User: The target is a plasmid maintenance system killer protein from Bacteroidota, possibly a single domain of it.

Target sequence: MEITFNDQELADLYEGKKVKNKLFRSNPQLVKQFIKAVNWLRSANKIEQLYQINSLNYEKLVGDWAGYSSVRINSKYRLIFKEIVSDKEPFDVLLIAIKEISNHYK

Starting nanobody (VHH): EVQLVESGGGLVQPGGSLTLSCAASGFTFSLYVTAWYRQAPGKKRELVAGVDNDGDTLYMDSVKGRFTISRDNAKNSVYLQMNSLRAEDTAVYYCAAWYAGVSGGTYWGQGTLVTVSS

In silico complex, binder last:
């Protein structure tokens, strides 16, 4: 699936560029885990295939986060993104818009 | 420079087996999702199977239970064991790797043809 980033810092991080954010600079394992999560999103043909990867814990969010989805990066962080769906049958996800990395995903 | 080289394609009868291999040079699989894709004539390229550095795997529905993806980090290689082959599995099979640091950040091999026919 195609990926876009709402945040240039996350786009830079995915491309292996240095970023100013201390969380990422001091946590190279978090960065690797973020990149891997994005790579799984890129590799899948259909969004529902993500359910096969138990460690991602893919879920559609509800309540205040309705319209967003998440996957697990690690025990503390999740990747929050929006699914941009075709308006034509079979209504496939055309694009994943990455919103943020969050440690209080509700 | 990054290269992915596929091998192991060929002609096989329905119900037969093949093992595809993908050898990488210029990088290691340890940070990436590595996948096998296939493209039949007149069809879109589709993911067959993927594997990551932790051993998590993903399979398309039509190949579950028949195909197994694996990796050997010592040989910097990824394999696709294909069992119980069907005519619908006929395609060119591509090895692909996603990594950070390149816009469009995907490496593709040249492809290996698998033909399943009586």
């Amino acid at each position: 699936m195609e990926i876009t980033f709402n945040d240039q810092e996350l786009a830079d991080l995915y491309e292996g560029k240095k970023v100013k954010n201390k969380l990422f600079r001091s946590n190279p394992q978090l960065v690797k885990q973020f990149i891997k999560a994005v790579n799984w999103l890129r590799s899948a043909n259909k969004i529902e295939q993500l359910y096969q990867i138990n460690s991602l814990n893919y879920e559609k969010l509800v309540g205040d986060w309705a319209g967003y989805s998440s996957v697990r990066i690690n025990s503390k962080y999740r990747l929050i993104f929006k699914e941009i769906v075709s308006d034509k049958e079979p209504f496939d996800v055309l694009l994943i818009a990455i919103k943020e990395i969050s440690n209080h995903y509700k | 420079e990054v290269q992915l080289v596929e091998s192991g394609g060929g002609l096989v009868q329905p119900g037969g087996s093949l093992t595809l291999s993908c050898a990488a040079s210029g990088f290691t699989f340890s940070l990436y999702v590595t996948a096998w894709y296939r493209q039949a004539p007149g069809k879109k390229r589709e993911l067959v199977a993927g594997v990551d550095n932790d051993g998590d795997t993903l399979y398309m529905d039509s190949v579950k239970g028949r195909f197994t993806i694996s990796r050997d980090n010592a040989k910097n290689s990824v394999y696709l064991q294909m069992n119980s082959l069907r005519a619908e599995d006929t395609a060119v099979y591509y090895c692909a790797a996603w990594y950070a640091g390149v816009s469009g950040g995907t490496y593709w091999g040249q492809g290996t043809l698998v033909t399943v026919s009586s």

Where does the binder sit?

Model: On a mostly helical site that includes the target's basic K32, K36 and R42, polar N39, S43 and Q52, and hydrophobic W40 and I53. All structures and outcomes here come from computation, not measurement. Numbering is sequential along each chain, with no antibody scheme, and each mutant is compared with its parent, the best design so far.

User: Briefly: D52Y and binding?

Model: It greatly impairs predicted binding. In CDR2, D52 packs against target K36 and W40, with a salt bridge to the lysine and a hydrogen bond to the tryptophan. Tyrosine instead engages target N39, the pose shifts, and binder V33 loses its packing. Lost charge and added bulk may both contribute.

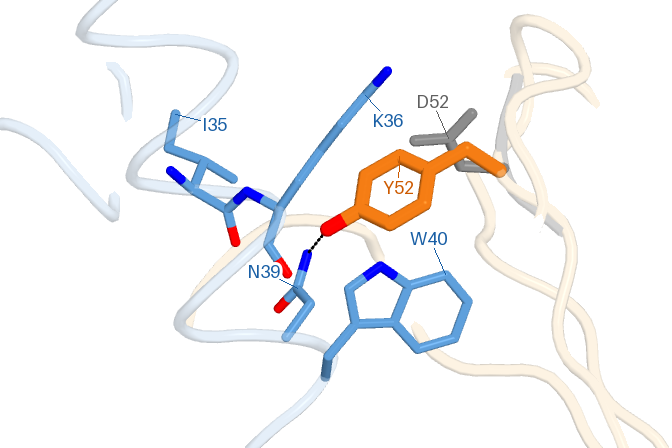
D52Y near target I35, K36, N39 and W40, with the old binder overlaid on the new pose, the old side chain gray, the new orange and target residues blue. Only one of the repeated predictions is pictured each time, with dashes for its possible hydrogen bonds; the text goes by what most predictions agree on, which may be fewer bonds.

User: Characterise the binding outcome of Y59F.

Model: Predicted binding is essentially unchanged. This CDR2 residue hydrogen-bonds to target Q52 through its backbone, which phenylalanine does too, so the hydroxyl seems dispensable. The parent stays.

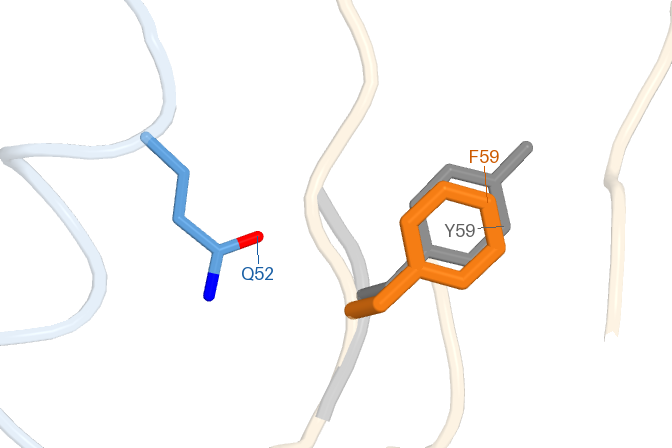
Y59F beside target Q52.

User: Is the T106E mutant a stronger binder?

Model: No, it is predicted to bind about as well. T106 in CDR3 only grazes target R42, whereas glutamate forms a salt bridge with it. The cost of taking water away from the charges may offset that gain.

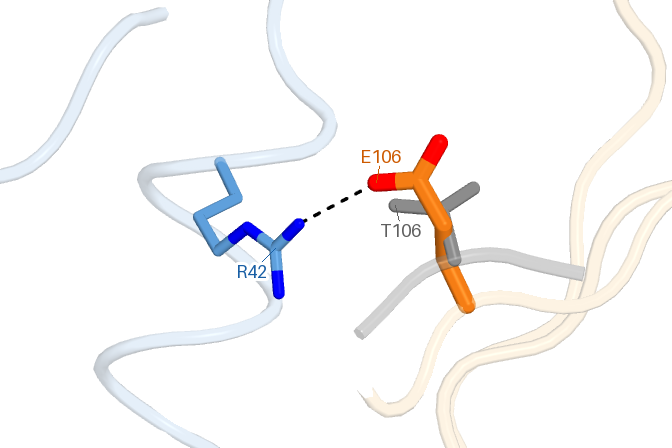
T106E beside target R42.

User: What is your best estimate: does D56L/Y59L strengthen, weaken or preserve binding?

Model: Preserves it, by this prediction. In CDR2, position 56 gives up packing on target I53 and a hydrogen bond to S55, while position 59 loses its bond to target Q52. New packing by binder Y37 and M60 may compensate.

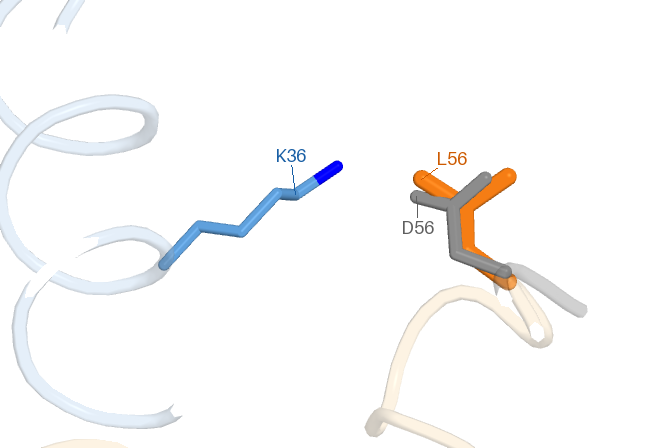
D56L near target K36, with the old binder overlaid on the new pose.

User: Would swapping the parent for T57Y/G105E improve our hit?

Model: No, it is a predicted setback. CDR2 position 57 stays at the fringe, and CDR3 position 105 loses its faint contact with target R42. Elsewhere, binder Y37 loses its hydrogen bond to the target's S43 backbone, though other contacts appear. Neither edit can be blamed alone.

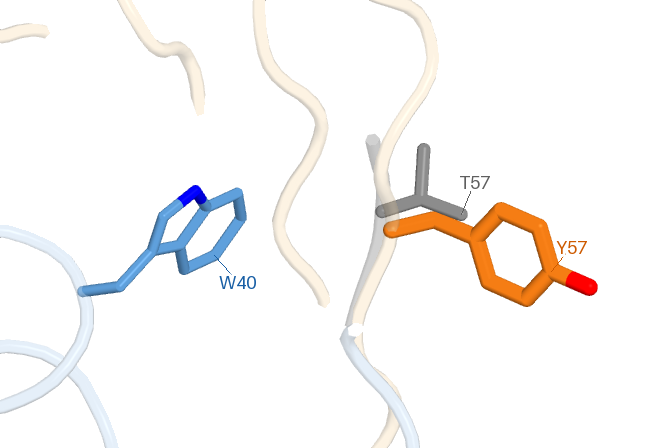
T57Y near target W40.

User: How would D56K/G101Y change engagement with the target?

Model: It weakens modelled engagement. K56 loses the aspartate's hold on target I53 and S55. In CDR3, G101 lies near target Y14 and E15, but Y101 rests against K32 and K36 in a shifted pose. Either the charge reversal near a basic site or the new ring could be responsible.

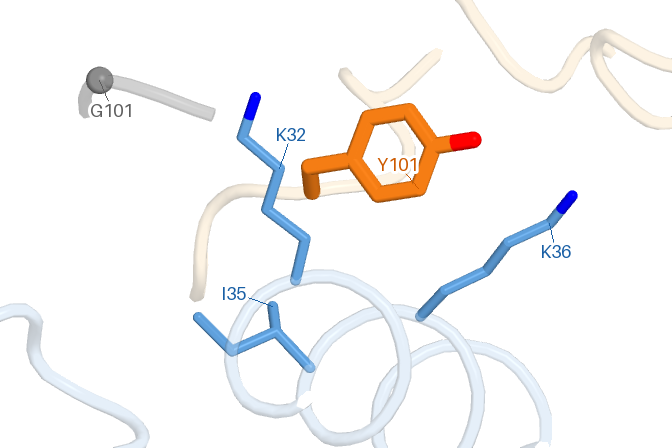
G101Y with target K32, I35 and K36, the old binder overlaid on the new pose.

User: In brief, what does Y99W do to binding?

Model: No appreciable effect is predicted. Y99 in CDR3 only brushes target N39, and tryptophan finds no lasting contact, so this side chain probably contributes little to the interface.

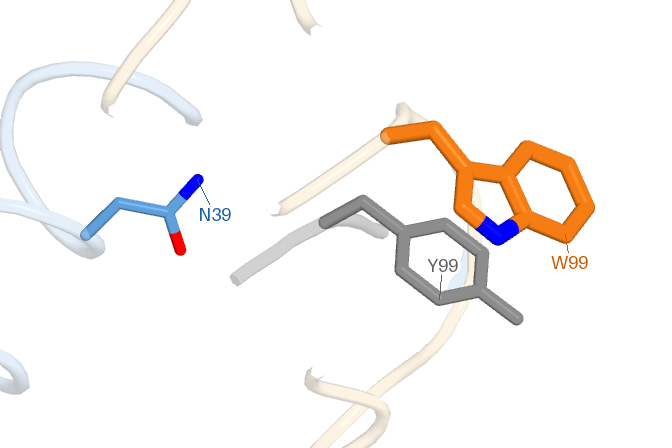
Y99W near target N39.

User: Characterise the outcome of W98F/G104H.

Model: Improved predicted binding, and this mutant becomes the parent. In CDR3, F98 keeps tryptophan's packing on target N39, R42 and S43 and its backbone bond to N39. H104 loses glycine's backbone bond to target R42, while binder G101 gains one to the target's Y14 backbone. The loop may settle more favorably, but the edits' contributions cannot be separated.

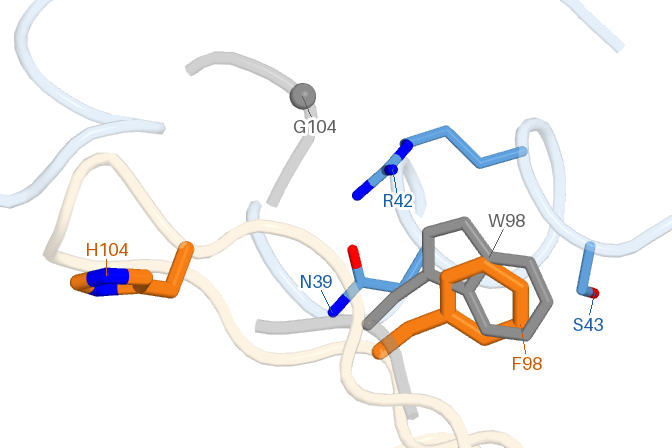
W98F/G104H with target N39, R42 and S43.

User: Is N53D/L58F a stronger binder?

Model: Yes, it is predicted to be stronger, and both CDR2 edits carry forward. D53 turns a hydrogen bond with target K36 into a salt bridge. F58 keeps leucine's packing on target W40, Q49 and I53 and adds Q52, whose hydrogen bond passes from binder Y59 to D61. Better charge matching and a broader packing surface are both plausible reasons.

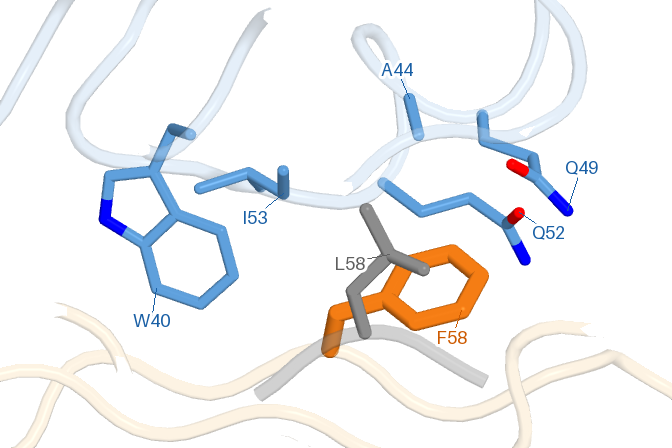
L58F among target W40, A44, Q49, Q52 and I53.

User: By your estimate, does F98L strengthen, weaken or preserve binding?

Model: Preserves it, as computed. Leucine keeps this CDR3 position's packing on target N39, R42 and S43 and the backbone bond to N39, suggesting that an aromatic ring is unnecessary. The parent retains F98.

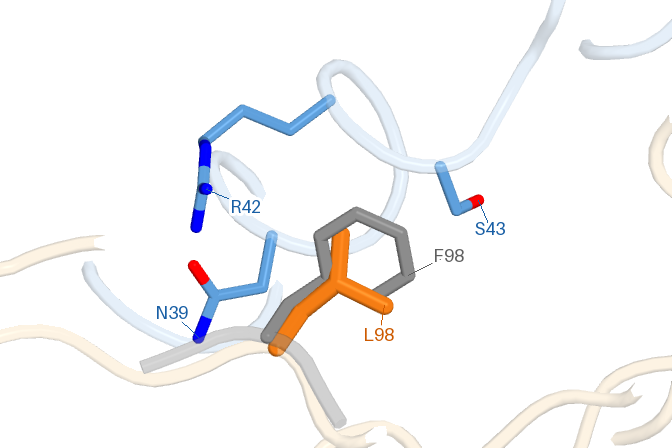
F98L with target N39, R42 and S43.

User: Would replacing the parent with G50I/D52M be an improvement?

Model: No, a large setback is predicted. In CDR2, I50 packs against target W40, which glycine hardly reaches. M52 still packs on target K36 and W40 but loses aspartate's polar bonds to them. The pose shifts, and binder D53 also loses its salt bridge. Extra hydrophobic contact apparently cannot replace those interactions.

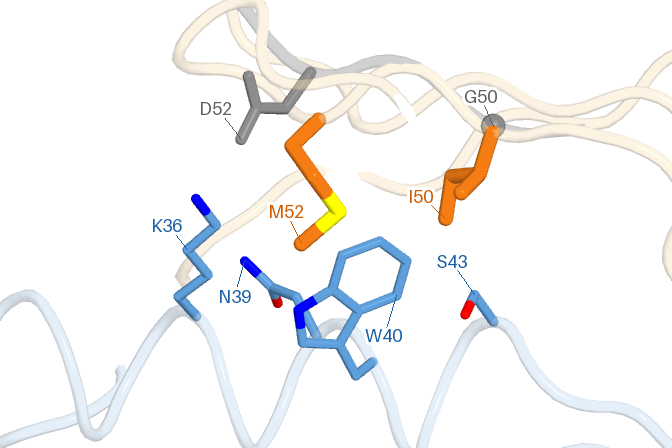
G50I/D52M with target K36, N39, W40 and S43, the old binder overlaid on the new pose.

User: How would Y59W change engagement?

Model: It sharply weakens predicted engagement. Either ring at this CDR2 position only skims target Q52. Binder D61 loses its hydrogen bond to that residue, but the contacts do not explain so large a drop.

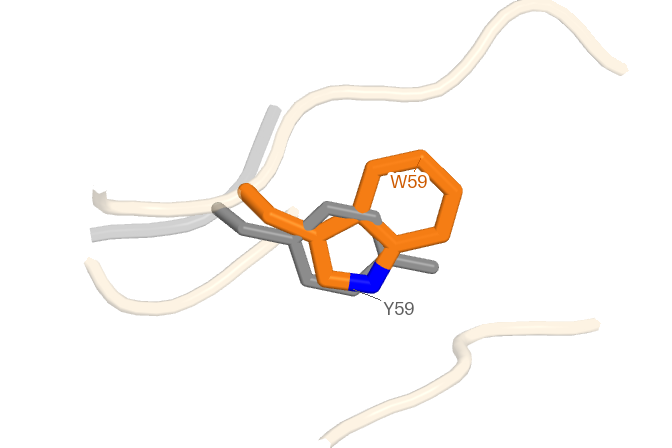
Y59W, with no target residue close enough to draw.

User: Briefly: D52M alone and binding?

Model: It impairs predicted binding. Methionine packs on target N39 and W40, but the pose shifts and the salt bridges from binder positions 52 and 53 to target K36 disappear. Together with D52Y, this suggests that the carboxylate helps anchor CDR2. The drop is smaller than with G50I/D52M, so I50 appears to add harm in that pairing.

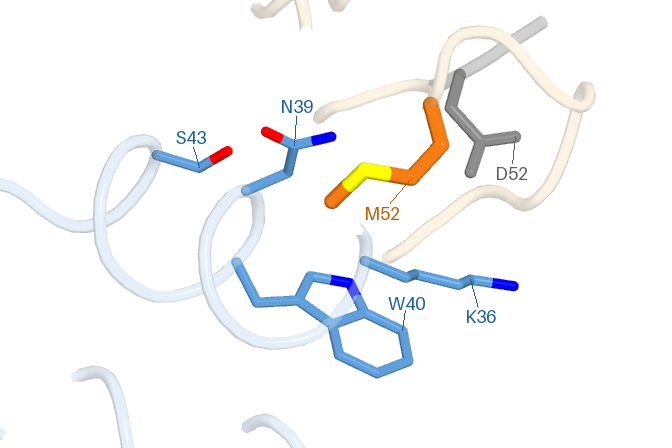
D52M with target K36, N39, W40 and S43, the old binder overlaid on the new pose.

User: How would you characterise the outcome of V33Q?

Model: Predicted binding improves, making this the parent. Valine in CDR1 packs against target N39 and W40. Glutamine keeps that packing, reaches target K36, and hydrogen-bonds to the K36 backbone and to N39. Its longer, amide-tipped side chain seems to suit this partly polar surface, even though binder D52 loses its hydrogen bond to target W40, and binder D56 its bond to target S55.

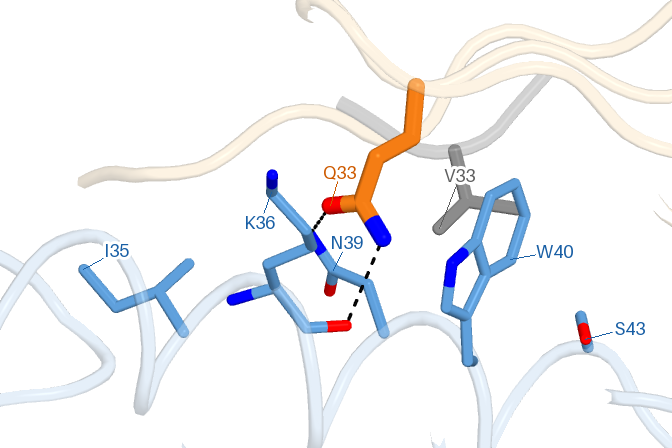
V33Q among target I35, K36, N39, W40 and S43.

User: Does F58Y/V102L bind more strongly?

Model: No, it is predicted to be far weaker. Y58 in CDR2 keeps its packing and adds a hydrogen bond to target S43. In CDR3, where valine only grazes target E15, L102 makes a backbone bond to it and packs on target I3, F5 and Y14. However, binder Q33 loses its hydrogen bonds to target K36 and N39, so the new contacts may come at the expense of more useful ones.

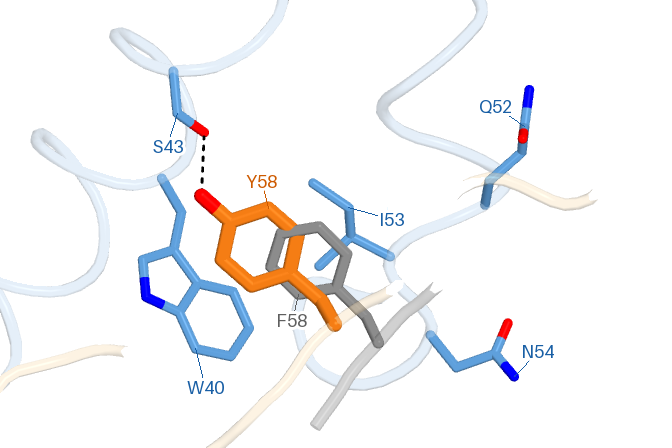
F58Y with target W40, S43, Q52, I53 and N54.

User: Would you expect T34L/D52T to strengthen, weaken or preserve binding?

Model: It weakens it greatly, by this prediction. In the parent, T34 in CDR1 hardly meets target W40, while D52 forms a salt bridge with target K36. The mutant cannot be placed reliably, so its contacts are unknown. Losing the charge fits the other position 52 results, but T34L may also contribute.

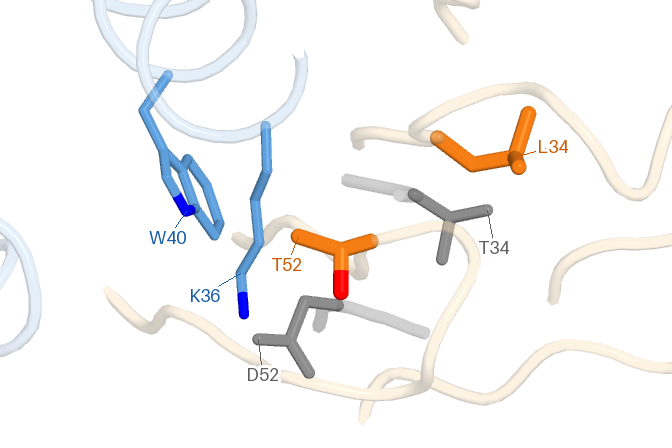
T34L/D52T with target K36 and W40.

User: Would swapping the parent for F58I/H104P improve our hit?

Model: No, it is a major predicted setback. I58 in CDR2 still meets target W40 and I53 and adds Q49 and Q52. In CDR3, P104 stays against target E15 but lacks the backbone bond to target R42 that H104 makes in this parent. Binder Q33 also loses its hold on target K36. Proline's constrained backbone or isoleucine's branched shape could be the cause.

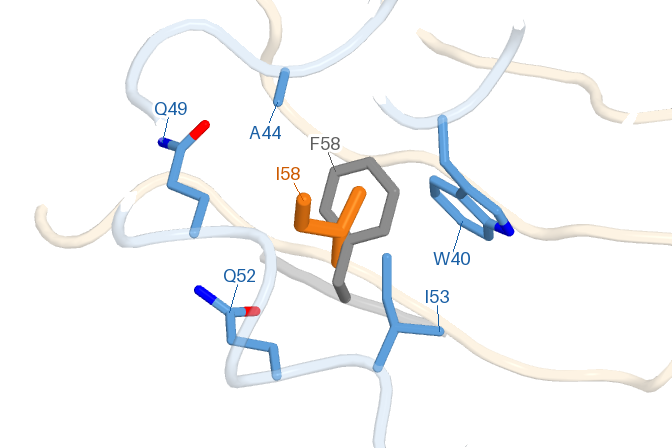
F58I with target W40, A44, Q49, Q52 and I53, the old binder overlaid on the new pose.

User: How would Q33W change engagement?

Model: It greatly weakens modelled engagement. Tryptophan in CDR1 still rests on target K36 and N39 but loses glutamine's hydrogen bonds and its packing on target W40. Binder D52 loses its packing too, suggesting that the large ring crowds this spot.

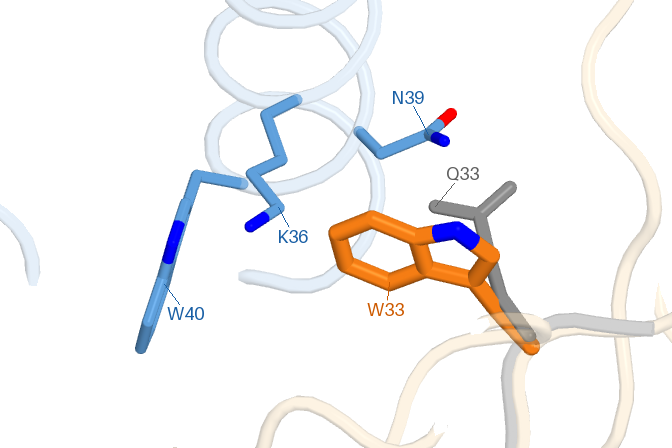
Q33W with target K36, N39 and W40, the old binder overlaid on the new pose.

User: Which design is best overall?

Model: The V33Q/N53D/L58F/W98F/G104H mutant, which is predicted to bind far better than the start and has a confidently modelled interface.

Final sequence: EVQLVESGGGLVQPGGSLTLSCAASGFTFSLYQTAWYRQAPGKKRELVAGVDDDGDTFYMDSVKGRFTISRDNAKNSVYLQMNSLRAEDTAVYYCAAFYAGVSHGTYWGQGTLVTVSS

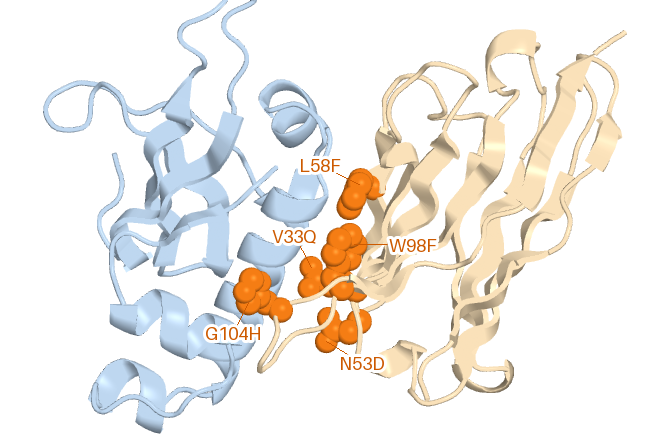
The whole final complex, with the target pale blue, the binder pale orange and side chains that differ from the start as orange spheres.

User: What does this target want from a binder?

Model: The predictions favor an acidic CDR2 facing the target's lysines. Binder D52, D53 and D54 pair with target K36, and D53 also reaches target K32. Beside them, glutamine at binder position 33 combines packing with hydrogen bonds to target N39 and the K36 backbone.

They also favor hydrophobic side chains at binder position 58, over target W40 and I53, and at binder position 98, against target N39 and S43. Phenylalanine fills both in the best design, although leucine does about as well at 98. D53, F58, F98 and H104 all arrive in paired edits, so their individual benefits are uncertain. The binder's framework adds support: Y37 meets target S43, the R45 and L47 backbones bond to target N45, and M60 and D61 lie against target Q52.

The predictions argue against removing the charge at binder position 52 and against tryptophan at 33 or 59. They also disfavor the pairs F58Y/V102L, F58I/H104P, T57Y/G105E and D56K/G101Y. Added contacts alone are a poor guide, especially when they come at the cost of the polar network around target K36 and N39.